The target is a peptidoglycan endopeptidase from Nocardia stercoris.

Target sequence: MVRATEIAGLDVASLGSGSDSGSGTGLMSGSANLMALLPVPSARGVAAAAIAATQVGKPYEWGGTGPNAWDCSGLVQWAYRMVGIALPRTTWQQAAAGSAVPFMSMMPGDVVVLNDDGSHEGIYIGLGQVLNAYDYGVGVVTTPLKNFDIYAIRRFF

Starting binder sequence: DERIKLLHRLFKKFAYKNGFGEFVANGNLSKEELRKAFKKVFEKAFEEMPDYFTEEEREEISEEMYKRFFA

Computed backbone of the complex, before any changes:
Amino acid sequence: MVRATEIAGLDVASLGSGSDSGSGTGLMSGSANLMALLPVPSARGVAAAAIAATQVGKPYEWGGTGPNAWDCSGLVQWAYRMVGIALPRTTWQQAAAGSAVPFMSMMPGDVVVLNDDGSHEGIYIGLGQVLNAYDYGVGVVTTPLKNFDIYAIRRFF
Amino acid sequence: DERIKLLHRLFKKFAYKNGFGEFVANGNLSKEELRKAFKKVFEKAFEEMPDYFTEEEREEISEEMYKRFFA
């Protein structure tokens, strides 16, 4: 069994250890070790993926923005906010934002917009796996990327 | 709620079929135009689900979802 945080190379406990996560700048005060890595762009992507992975097991809710339940783009938006990157709210907006990424250049942290109509999304976490708030009854899980058609790949770090 | 799950699927169908997402992504609509277009997608979804929601429920749902996505 491979945990998403092990794939991303980060210890989830270190990301969530700060009791000061409630401030609008919680990453700056509560994640000192991670903050030392954030100037490296790929580290921000890895951190966002690891932060999203802390939500595995929570339910899906259409329009959900947390903390108790998520939809696909709400989870991604939240995870990136925790590393200091503001994303637009909807899958439609995220699919057109950031930088386009070729499939062969995909890295952990890239946002993958999925299905042939772009109706779903998640965060790529490496090893062919996507972290996503999948759907009602399933919730936040990791899912093989091969189960989806890829609509777009966007990088925000 | 099974009604919400069906509504969700229908909303996605009409939003993507009608190019609504492209208009949102391009930012070409005023807030009033966006709100009207968004609620029109709900109207089409509700038409496919007659008798599932009262008029009050329809307004509450569409307004709440608009706030979650764009407010």

Every structure, contact and verdict on binding given here is computed, and none has been measured.

What happens if Phe69→Tyr is made in helix 4 of the binder, where the Phe ring lies against the target's Gly63, Arg89 and Thr90? The calculation favors it, and Tyr69 enters the current lead. The new side chain hydrogen-bonds to the target's Trp62 and touches Arg89, Thr90 and Trp92, though the Gly63 contact goes. A likely reason is that Tyr keeps an aromatic ring while adding a hydroxyl that can hydrogen-bond.

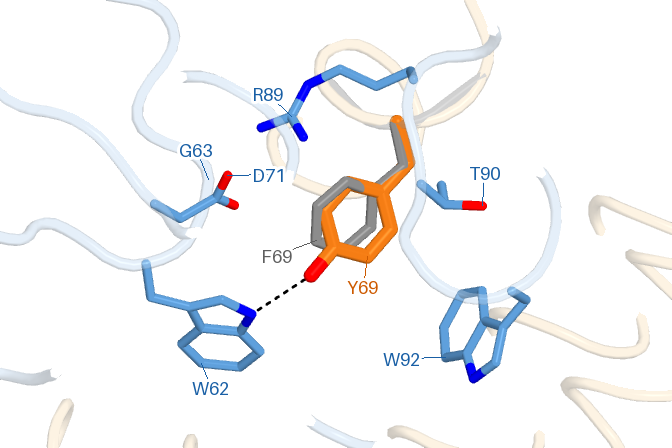
Close-up of Phe69→Tyr, with the old side chain in gray, the new one in orange and the target's Trp62, Gly63, Asp71, Arg89, Thr90 and Trp92 in blue. Dashes in these pictures mark polar contacts in a single prediction; the text follows the consensus of the predictions, so the two can differ.

The next step pairs Lys5→Arg + Met65→Gln. Lys5, in helix 1, rests on the target's Tyr136, while Met65, in helix 4, covers Trp62 and Gly63. How does the pair fare against the current lead? It is strongly disfavored, and the lead stays as it was. The model can no longer place the binder reliably, so there are no new contacts to read. Gln is more polar than Met and may suit the Trp62 surface poorly, but this step cannot divide the blame between the two replacements.

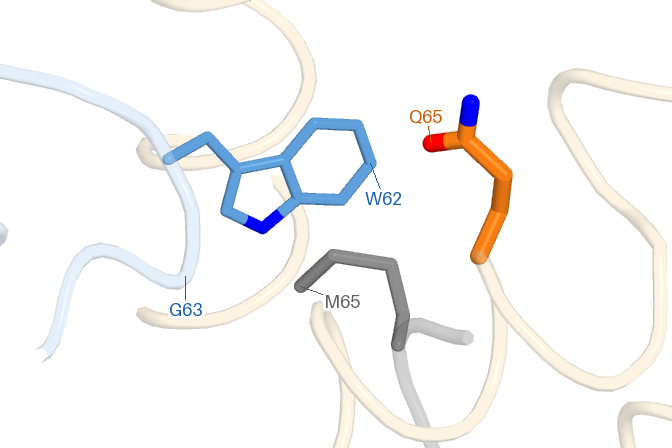
Close-up of Met65→Gln, the variant laid onto the earlier design's pose, with the target's Trp62 and Gly63.

Leu7 sits in helix 1 of the binder and presses against the target's Trp62. Does Leu7→Phe, which puts an aromatic ring there, help or hurt? It is predicted to bind far more weakly, and Leu7 is kept. No dependable placement comes out of the calculation. Phe is bulkier than Leu, so the space beside Trp62 may be too tight for it.

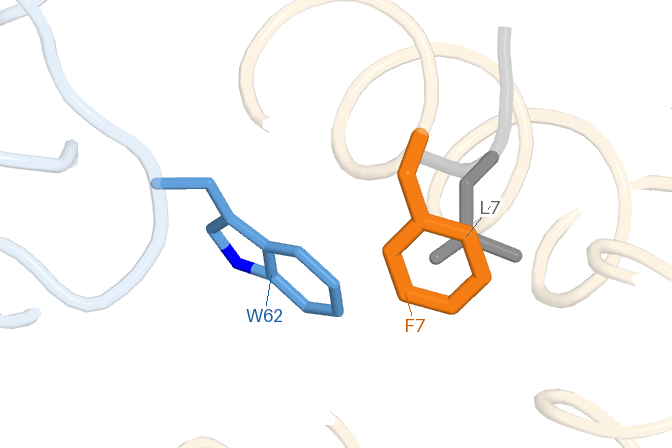
Close-up of Leu7→Phe, with the target's Trp62.

Met65 can also be tested alone. In the current lead it still covers the target's Trp62 and Gly63 from helix 4; what does Met65→Lys do? The replacement is predicted to diminish binding greatly, so Met65 remains. Again the binder has no trustworthy position on the target. The probable problem is a charged group taking the place of a greasy one beside Trp62.

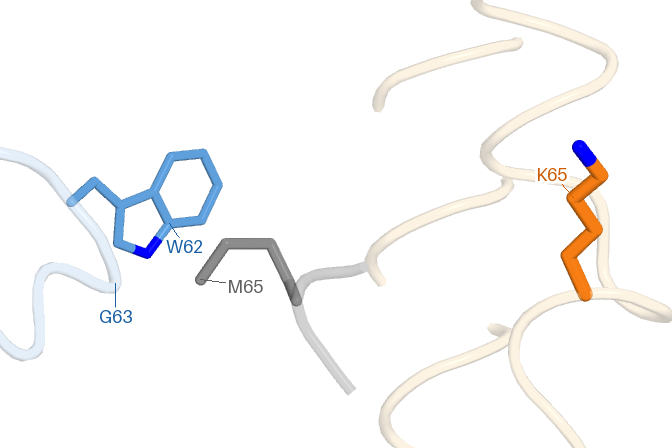
Close-up of Met65→Lys, the variant laid onto the earlier design's pose, with the target's Trp62 and Gly63.

One turn of thought now goes to His8, in helix 1, which touches the target's Tyr60 and Trp62. Would a larger aromatic side chain, His8→Trp, serve better? The calculation disfavors it heavily, and His8 stays. The modelled complex loses its definition, leaving no contacts to compare. Trp is much larger than His, and crowding is a plausible cause.

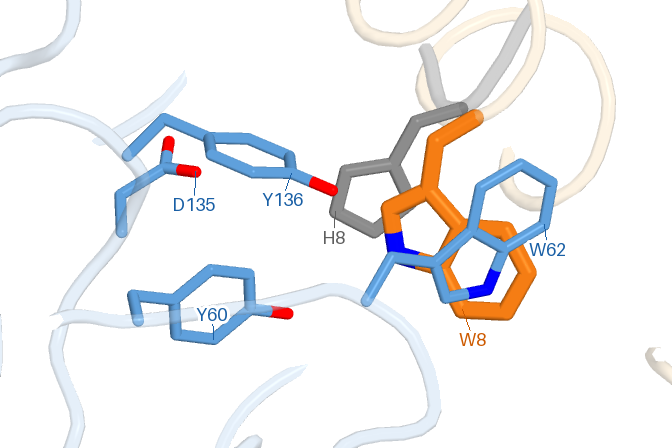
Close-up of His8→Trp, the variant laid onto the earlier design's pose, with the target's Tyr60, Trp62, Asp135 and Tyr136.

Leu7→Phe returns, this time joined to another replacement: Leu7→Phe + Ala25→Asp. Leu7 still leans on the target's Trp62, and Ala25, in helix 2, only grazes Trp92 and Ala96. What does the pair do? It is predicted to bind far more weakly, and neither change is carried forward. The binder's placement is unreliable once more. Leu7→Phe fared just as badly alone, so the added bulk may be enough to explain the result; the effect of Asp25 remains unknown.

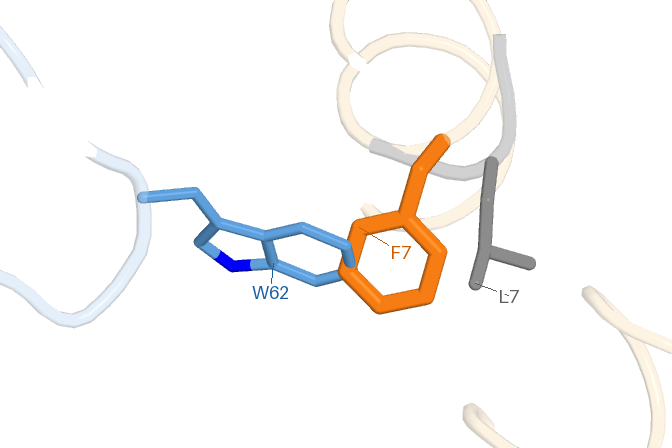
Close-up of Leu7→Phe, the variant laid onto the earlier design's pose, with the target's Trp62.

Now consider Lys5→Gln + Tyr16→Lys, both in helix 1. Lys5 touches the target's Tyr136. Tyr16 hydrogen-bonds to Trp92 and also contacts Trp92, Asp117, Gly118 and Ser119. Is so much contact worth giving up? The calculation favors the pair, and both replacements join the current lead. Gln5 keeps its hold on Tyr136, while Lys16 forms a salt bridge with the target's Asp116 and touches Asp117. The binder's Phe11 and Tyr69 both lose their contact with Trp92. A positive charge beside two acidic residues is a sensible explanation, though the pair was tested together and the gain cannot be assigned to either one.

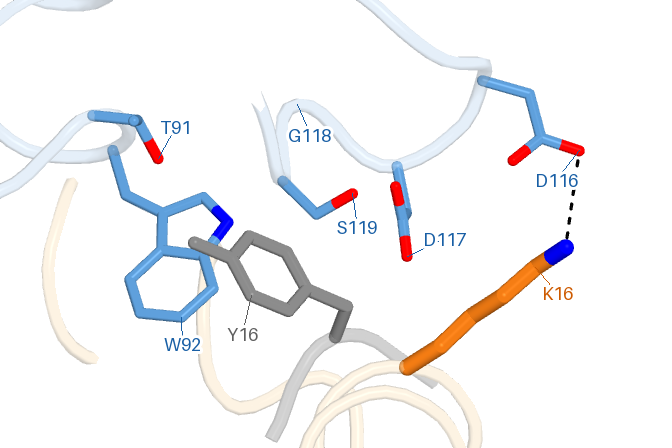
Close-up of Tyr16→Lys, with the target's Thr91, Trp92, Asp116, Asp117, Gly118 and Ser119.

The following step combines Phe20→Ile + Arg68→Lys. In helix 2, Phe20 lies on the target's Trp92; in helix 4, Arg68 touches Gly63, and its backbone hydrogen-bonds to the target's Arg89. Can smaller Ile and a different positive side chain do the same work? The pair is strongly disfavored, and the current lead is unchanged. The model gives no firm placement. Losing the aromatic ring opposite Trp92 may matter, but the two effects cannot be separated.

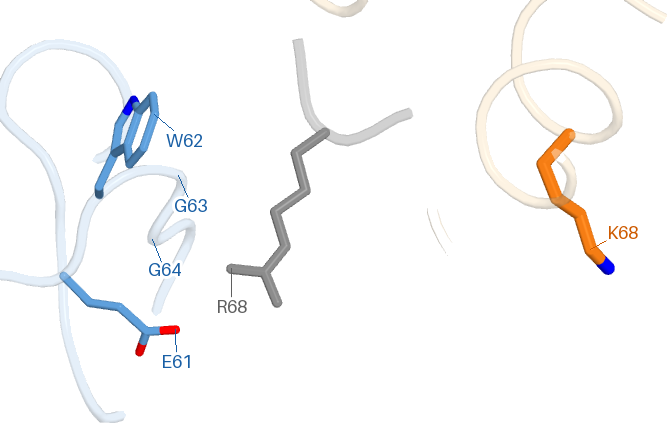
Close-up of Arg68→Lys, the variant laid onto the earlier design's pose, with the target's Glu61, Trp62, Gly63 and Gly64.

With Gln5 and Lys16 now in the lead, Met65→Lys can be asked again. Met65 has the same neighbors as before, the target's Trp62 and Gly63. Does the altered background change the answer? It does not: binding is predicted to diminish greatly, and Met65 stays. The binder's position is again poorly defined, which fits the idea that a charge is unwelcome here.

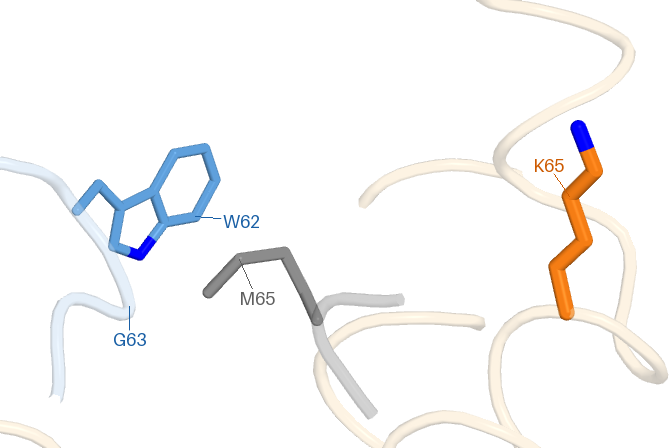
Close-up of Met65→Lys, the variant laid onto the earlier design's pose, with the target's Trp62 and Gly63.

How much does the charge at position 16 matter? Lys16→Ile tests it, removing a helix 1 side chain that forms a salt bridge with the target's Asp116 and touches Asp117. The replacement is predicted to bind far more weakly, so Lys16 is retained. Here the binder is still placed, and Ile16 still touches Asp117, but the salt bridge is gone. An uncharged side chain cannot offset the acidic pair, which probably accounts for much of the loss.

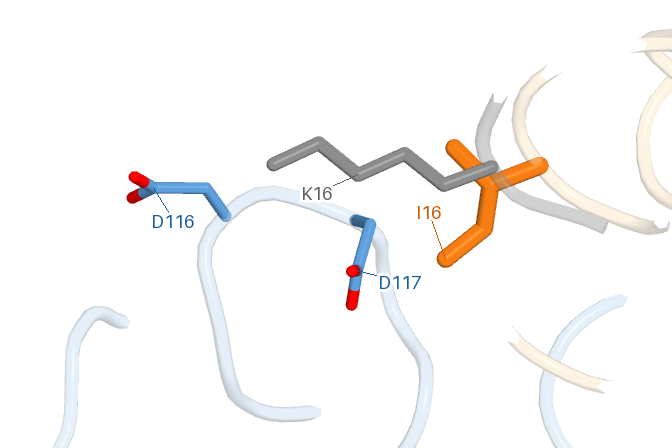
Close-up of Lys16→Ile, with the target's Asp116 and Asp117.

Val24, in helix 2, touches the target's Trp92 and Gln93. Would Val24→Tyr make more of this spot with its ring and hydroxyl? The calculation disfavors it by a wide margin, and Val24 stays in the lead. No settled arrangement emerges for the binder. Tyr is far larger than Val, so a lack of room is a reasonable inference.

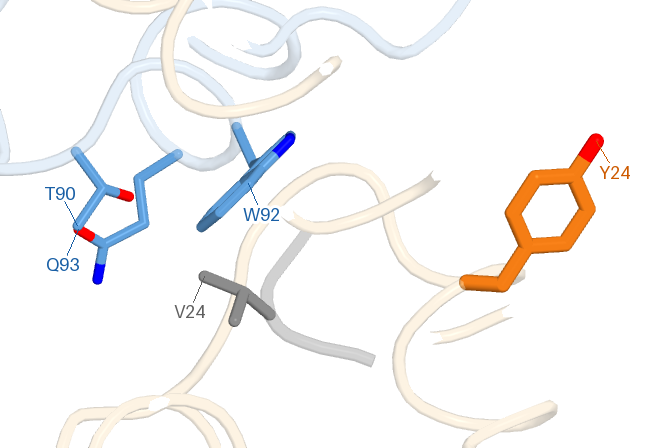
Close-up of Val24→Tyr, the variant laid onto the earlier design's pose, with the target's Thr90, Trp92 and Gln93.

Next come Phe11→Tyr + Arg68→His. Phe11, in helix 1, lies against the target's Trp62. Arg68, in helix 4, touches Gly63 and hydrogen-bonds through its backbone to the target's Arg89. What is the combined effect? Binding is predicted to fall sharply, and both original residues remain. The calculation does not settle on a placement, so the contacts cannot show which replacement does the harm.

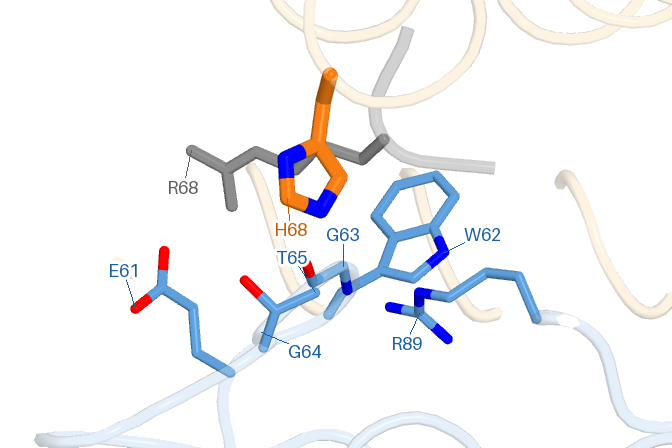
Close-up of Arg68→His, the variant laid onto the earlier design's pose, with the target's Glu61, Trp62, Gly63, Gly64, Thr65 and Arg89.

Two binder residues that touch the target's Trp62 become Tyr together: Leu7→Tyr + Phe42→Tyr, the first in helix 1 and the second in helix 3. Do the added hydroxyls help? The pair is predicted to bind far more weakly, and the lead keeps Leu7 and Phe42. The modelled placement is not dependable. Tyr, like Phe, is bulkier than Leu, so crowding at position 7 is again possible; Phe42→Tyr has not been judged by itself.

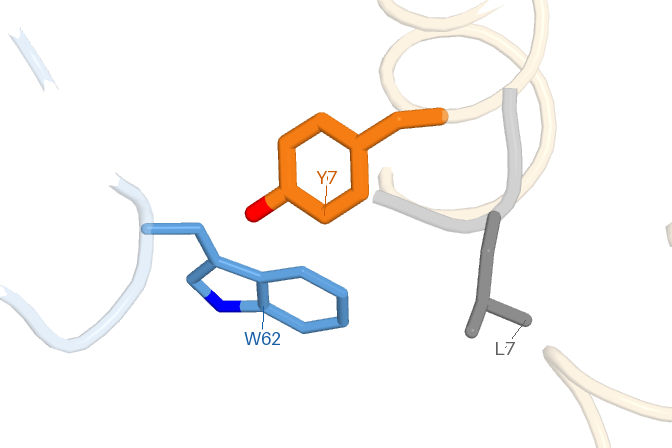
Close-up of Leu7→Tyr, the variant laid onto the earlier design's pose, with the target's Trp62.

What if Phe11, which rests on the target's Trp62, gives way to a smaller, more polar ring through Phe11→His? The calculation sees almost no difference, and the current lead keeps Phe11. His11 still touches Trp62, and the binder's His8 gains a hydrogen bond to the target's Tyr60. Both side chains are aromatic, which may be why one can stand in for the other.

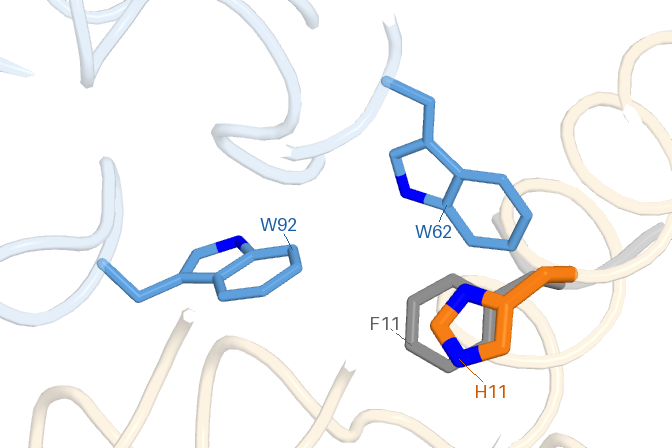
Close-up of Phe11→His, with the target's Trp62 and Trp92.

Leu29 lies in a loop of the binder and has no lasting contact with the target. Can Leu29→Ala, which trims it, make any difference? The replacement is predicted to boost binding, and Ala29 enters the current lead. Ala29 has no steady target contact either, so the interface does not explain the gain.

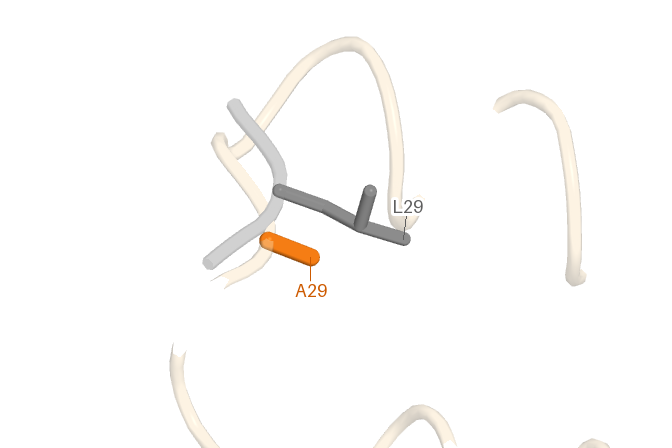
Close-up of Leu29→Ala, with no target residue close enough to be drawn.

Helix 4 is then changed in two places, Met65→Lys + Arg68→Lys. Met65 covers the target's Trp62 and Gly63; the Arg68 side chain touches Gly63 and hydrogen-bonds to its backbone. How does this double replacement compare with the current lead? It is very strongly disfavored, and neither Lys is kept. The binder loses any reliable placement. Met65→Lys alone did as badly on earlier leads, so its charge is a likely contributor, while the share due to Lys68 stays open.

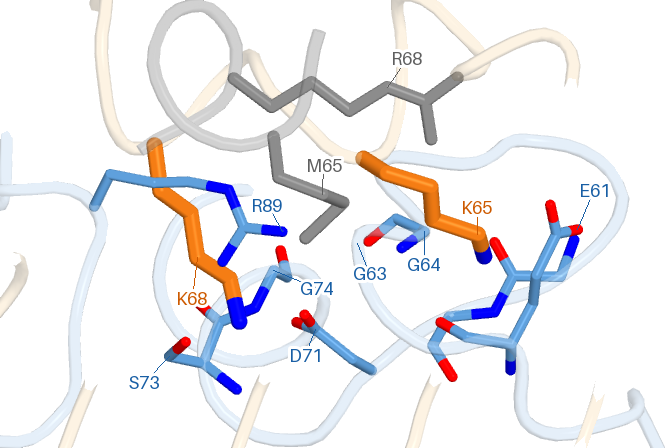
Close-up of Arg68→Lys and Met65→Lys, the variant laid onto the earlier design's pose, with the target's Glu61, Gly63, Gly64, Ala69, Trp70, Asp71, Ser73, Gly74 and Arg89.

Phe69→Tyr was favored, so what about its neighbor? Phe70, also in helix 4, touches the target's Thr90 and Gln93, and Phe70→Tyr adds a hydroxyl. This one is predicted to bind more weakly, and Phe70 stays. Tyr70 keeps both contacts, and the binder's Tyr69 even gains contact with Gly63 and hydrogen bonds to the Gly63 backbone and to Asp71. The contacts therefore do not explain the loss.

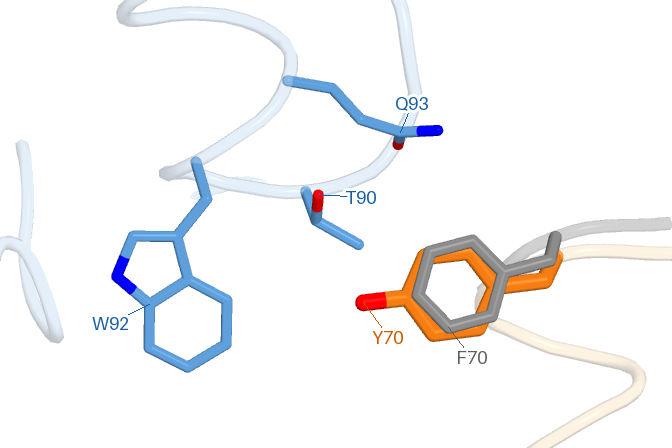
Close-up of Phe70→Tyr, with the target's Thr90, Trp92 and Gln93.

Does position 11 need a ring at all? Phe11→Ile replaces the helix 1 side chain that lies on the target's Trp62 with a branched aliphatic one. The calculation disfavors it, and Phe11 is retained. Ile11 still touches Trp62, and the binder's Tyr69 gains a contact with Gly63 and a hydrogen bond to Asp71. Loss of aromatic character is a possible reason, since His11, which keeps a ring, comes out about level.

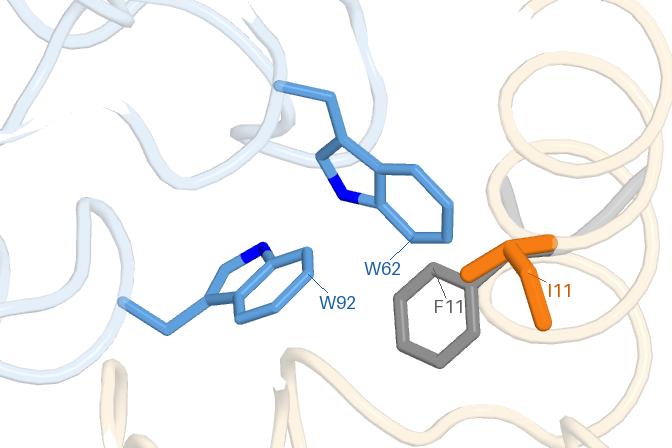
Close-up of Phe11→Ile, with the target's Trp62 and Trp92.

Met65→Gln, seen earlier only beside a change at position 5, can be tried by itself. Met65 still covers the target's Trp62 and Gly63. Is a neutral polar side chain acceptable there? Binding is predicted to diminish greatly, and Met65 remains in the lead. The binder shifts on the target, and Gln65 has no steady contact with it. Arg68 loses its hydrogen bond to the Gly63 backbone, and Phe70 its contact with Gln93. Polarity is the likely fault, as Lys also fails to replace Met here.

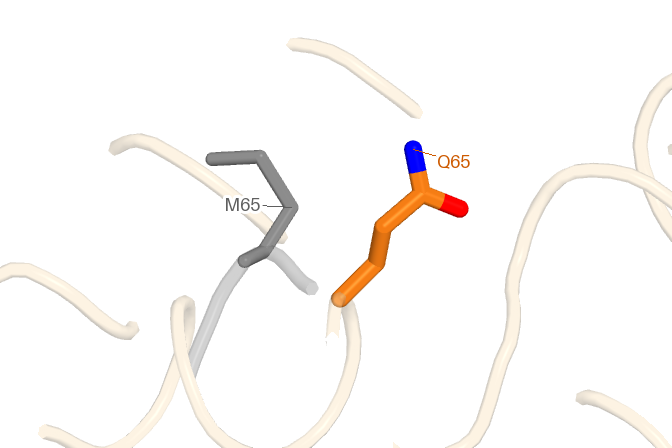
Close-up of Met65→Gln, the old binder laid onto the new pose, with no target residue close enough to be drawn.

The best design overall is the lead carrying Lys5→Gln, Tyr16→Lys, Leu29→Ala and Phe69→Tyr, and it is predicted to bind far more tightly than the starting binder.

Best binder sequence: DERIQLLHRLFKKFAKKNGFGEFVANGNASKEELRKAFKKVFEKAFEEMPDYFTEEEREEISEEMYKRYFA

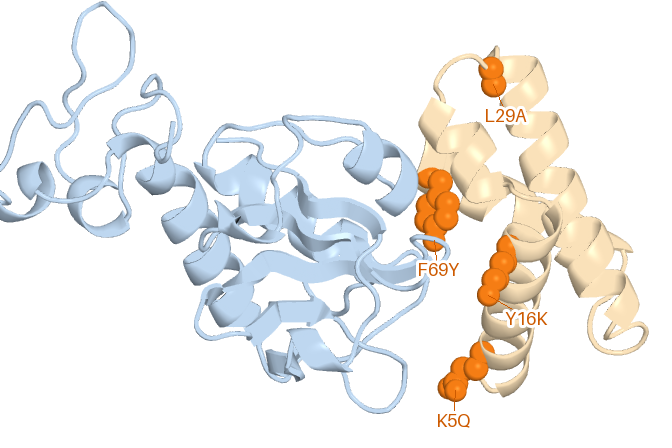
The whole final complex, with the target in pale blue, the binder in pale orange and the side chains that differ from the start as orange spheres.

What does this target want from a binder? The predictions favor a mostly greasy surface around its Trp62, built from the binder's Leu7, Phe11, Phe42 and Met65, with His8 alongside. Position 65 calls for an uncharged, nonpolar side chain: Lys and Gln each fare badly there alone. Position 7 favors Leu over bulkier Phe, and position 8 favors His over Trp. Position 11 seems to want a ring, with His about as good as Phe and Ile worse; Tyr was tried only in company.

Near the target's Trp92, Val24 is preferred to the much larger Tyr, while Phe20 is the resident side chain whose own importance is not isolated. Near Asp116 and Asp117, a positive charge at position 16 is favored, and losing it to Ile is costly. At position 69, Tyr improves on Phe, but the same replacement at position 70 does not, so a hydroxyl has to be judged site by site.

Some points stay open. Arg68 holds Gly63 in the model, yet it was only ever changed together with another residue. Gln5 arrived with Lys16, so its own value is unknown. Ala29 helps in the calculation without touching the target. The predictions thus advise against polar groups at position 65, extra bulk at positions 7, 8 and 24, and loss of the charge at position 16.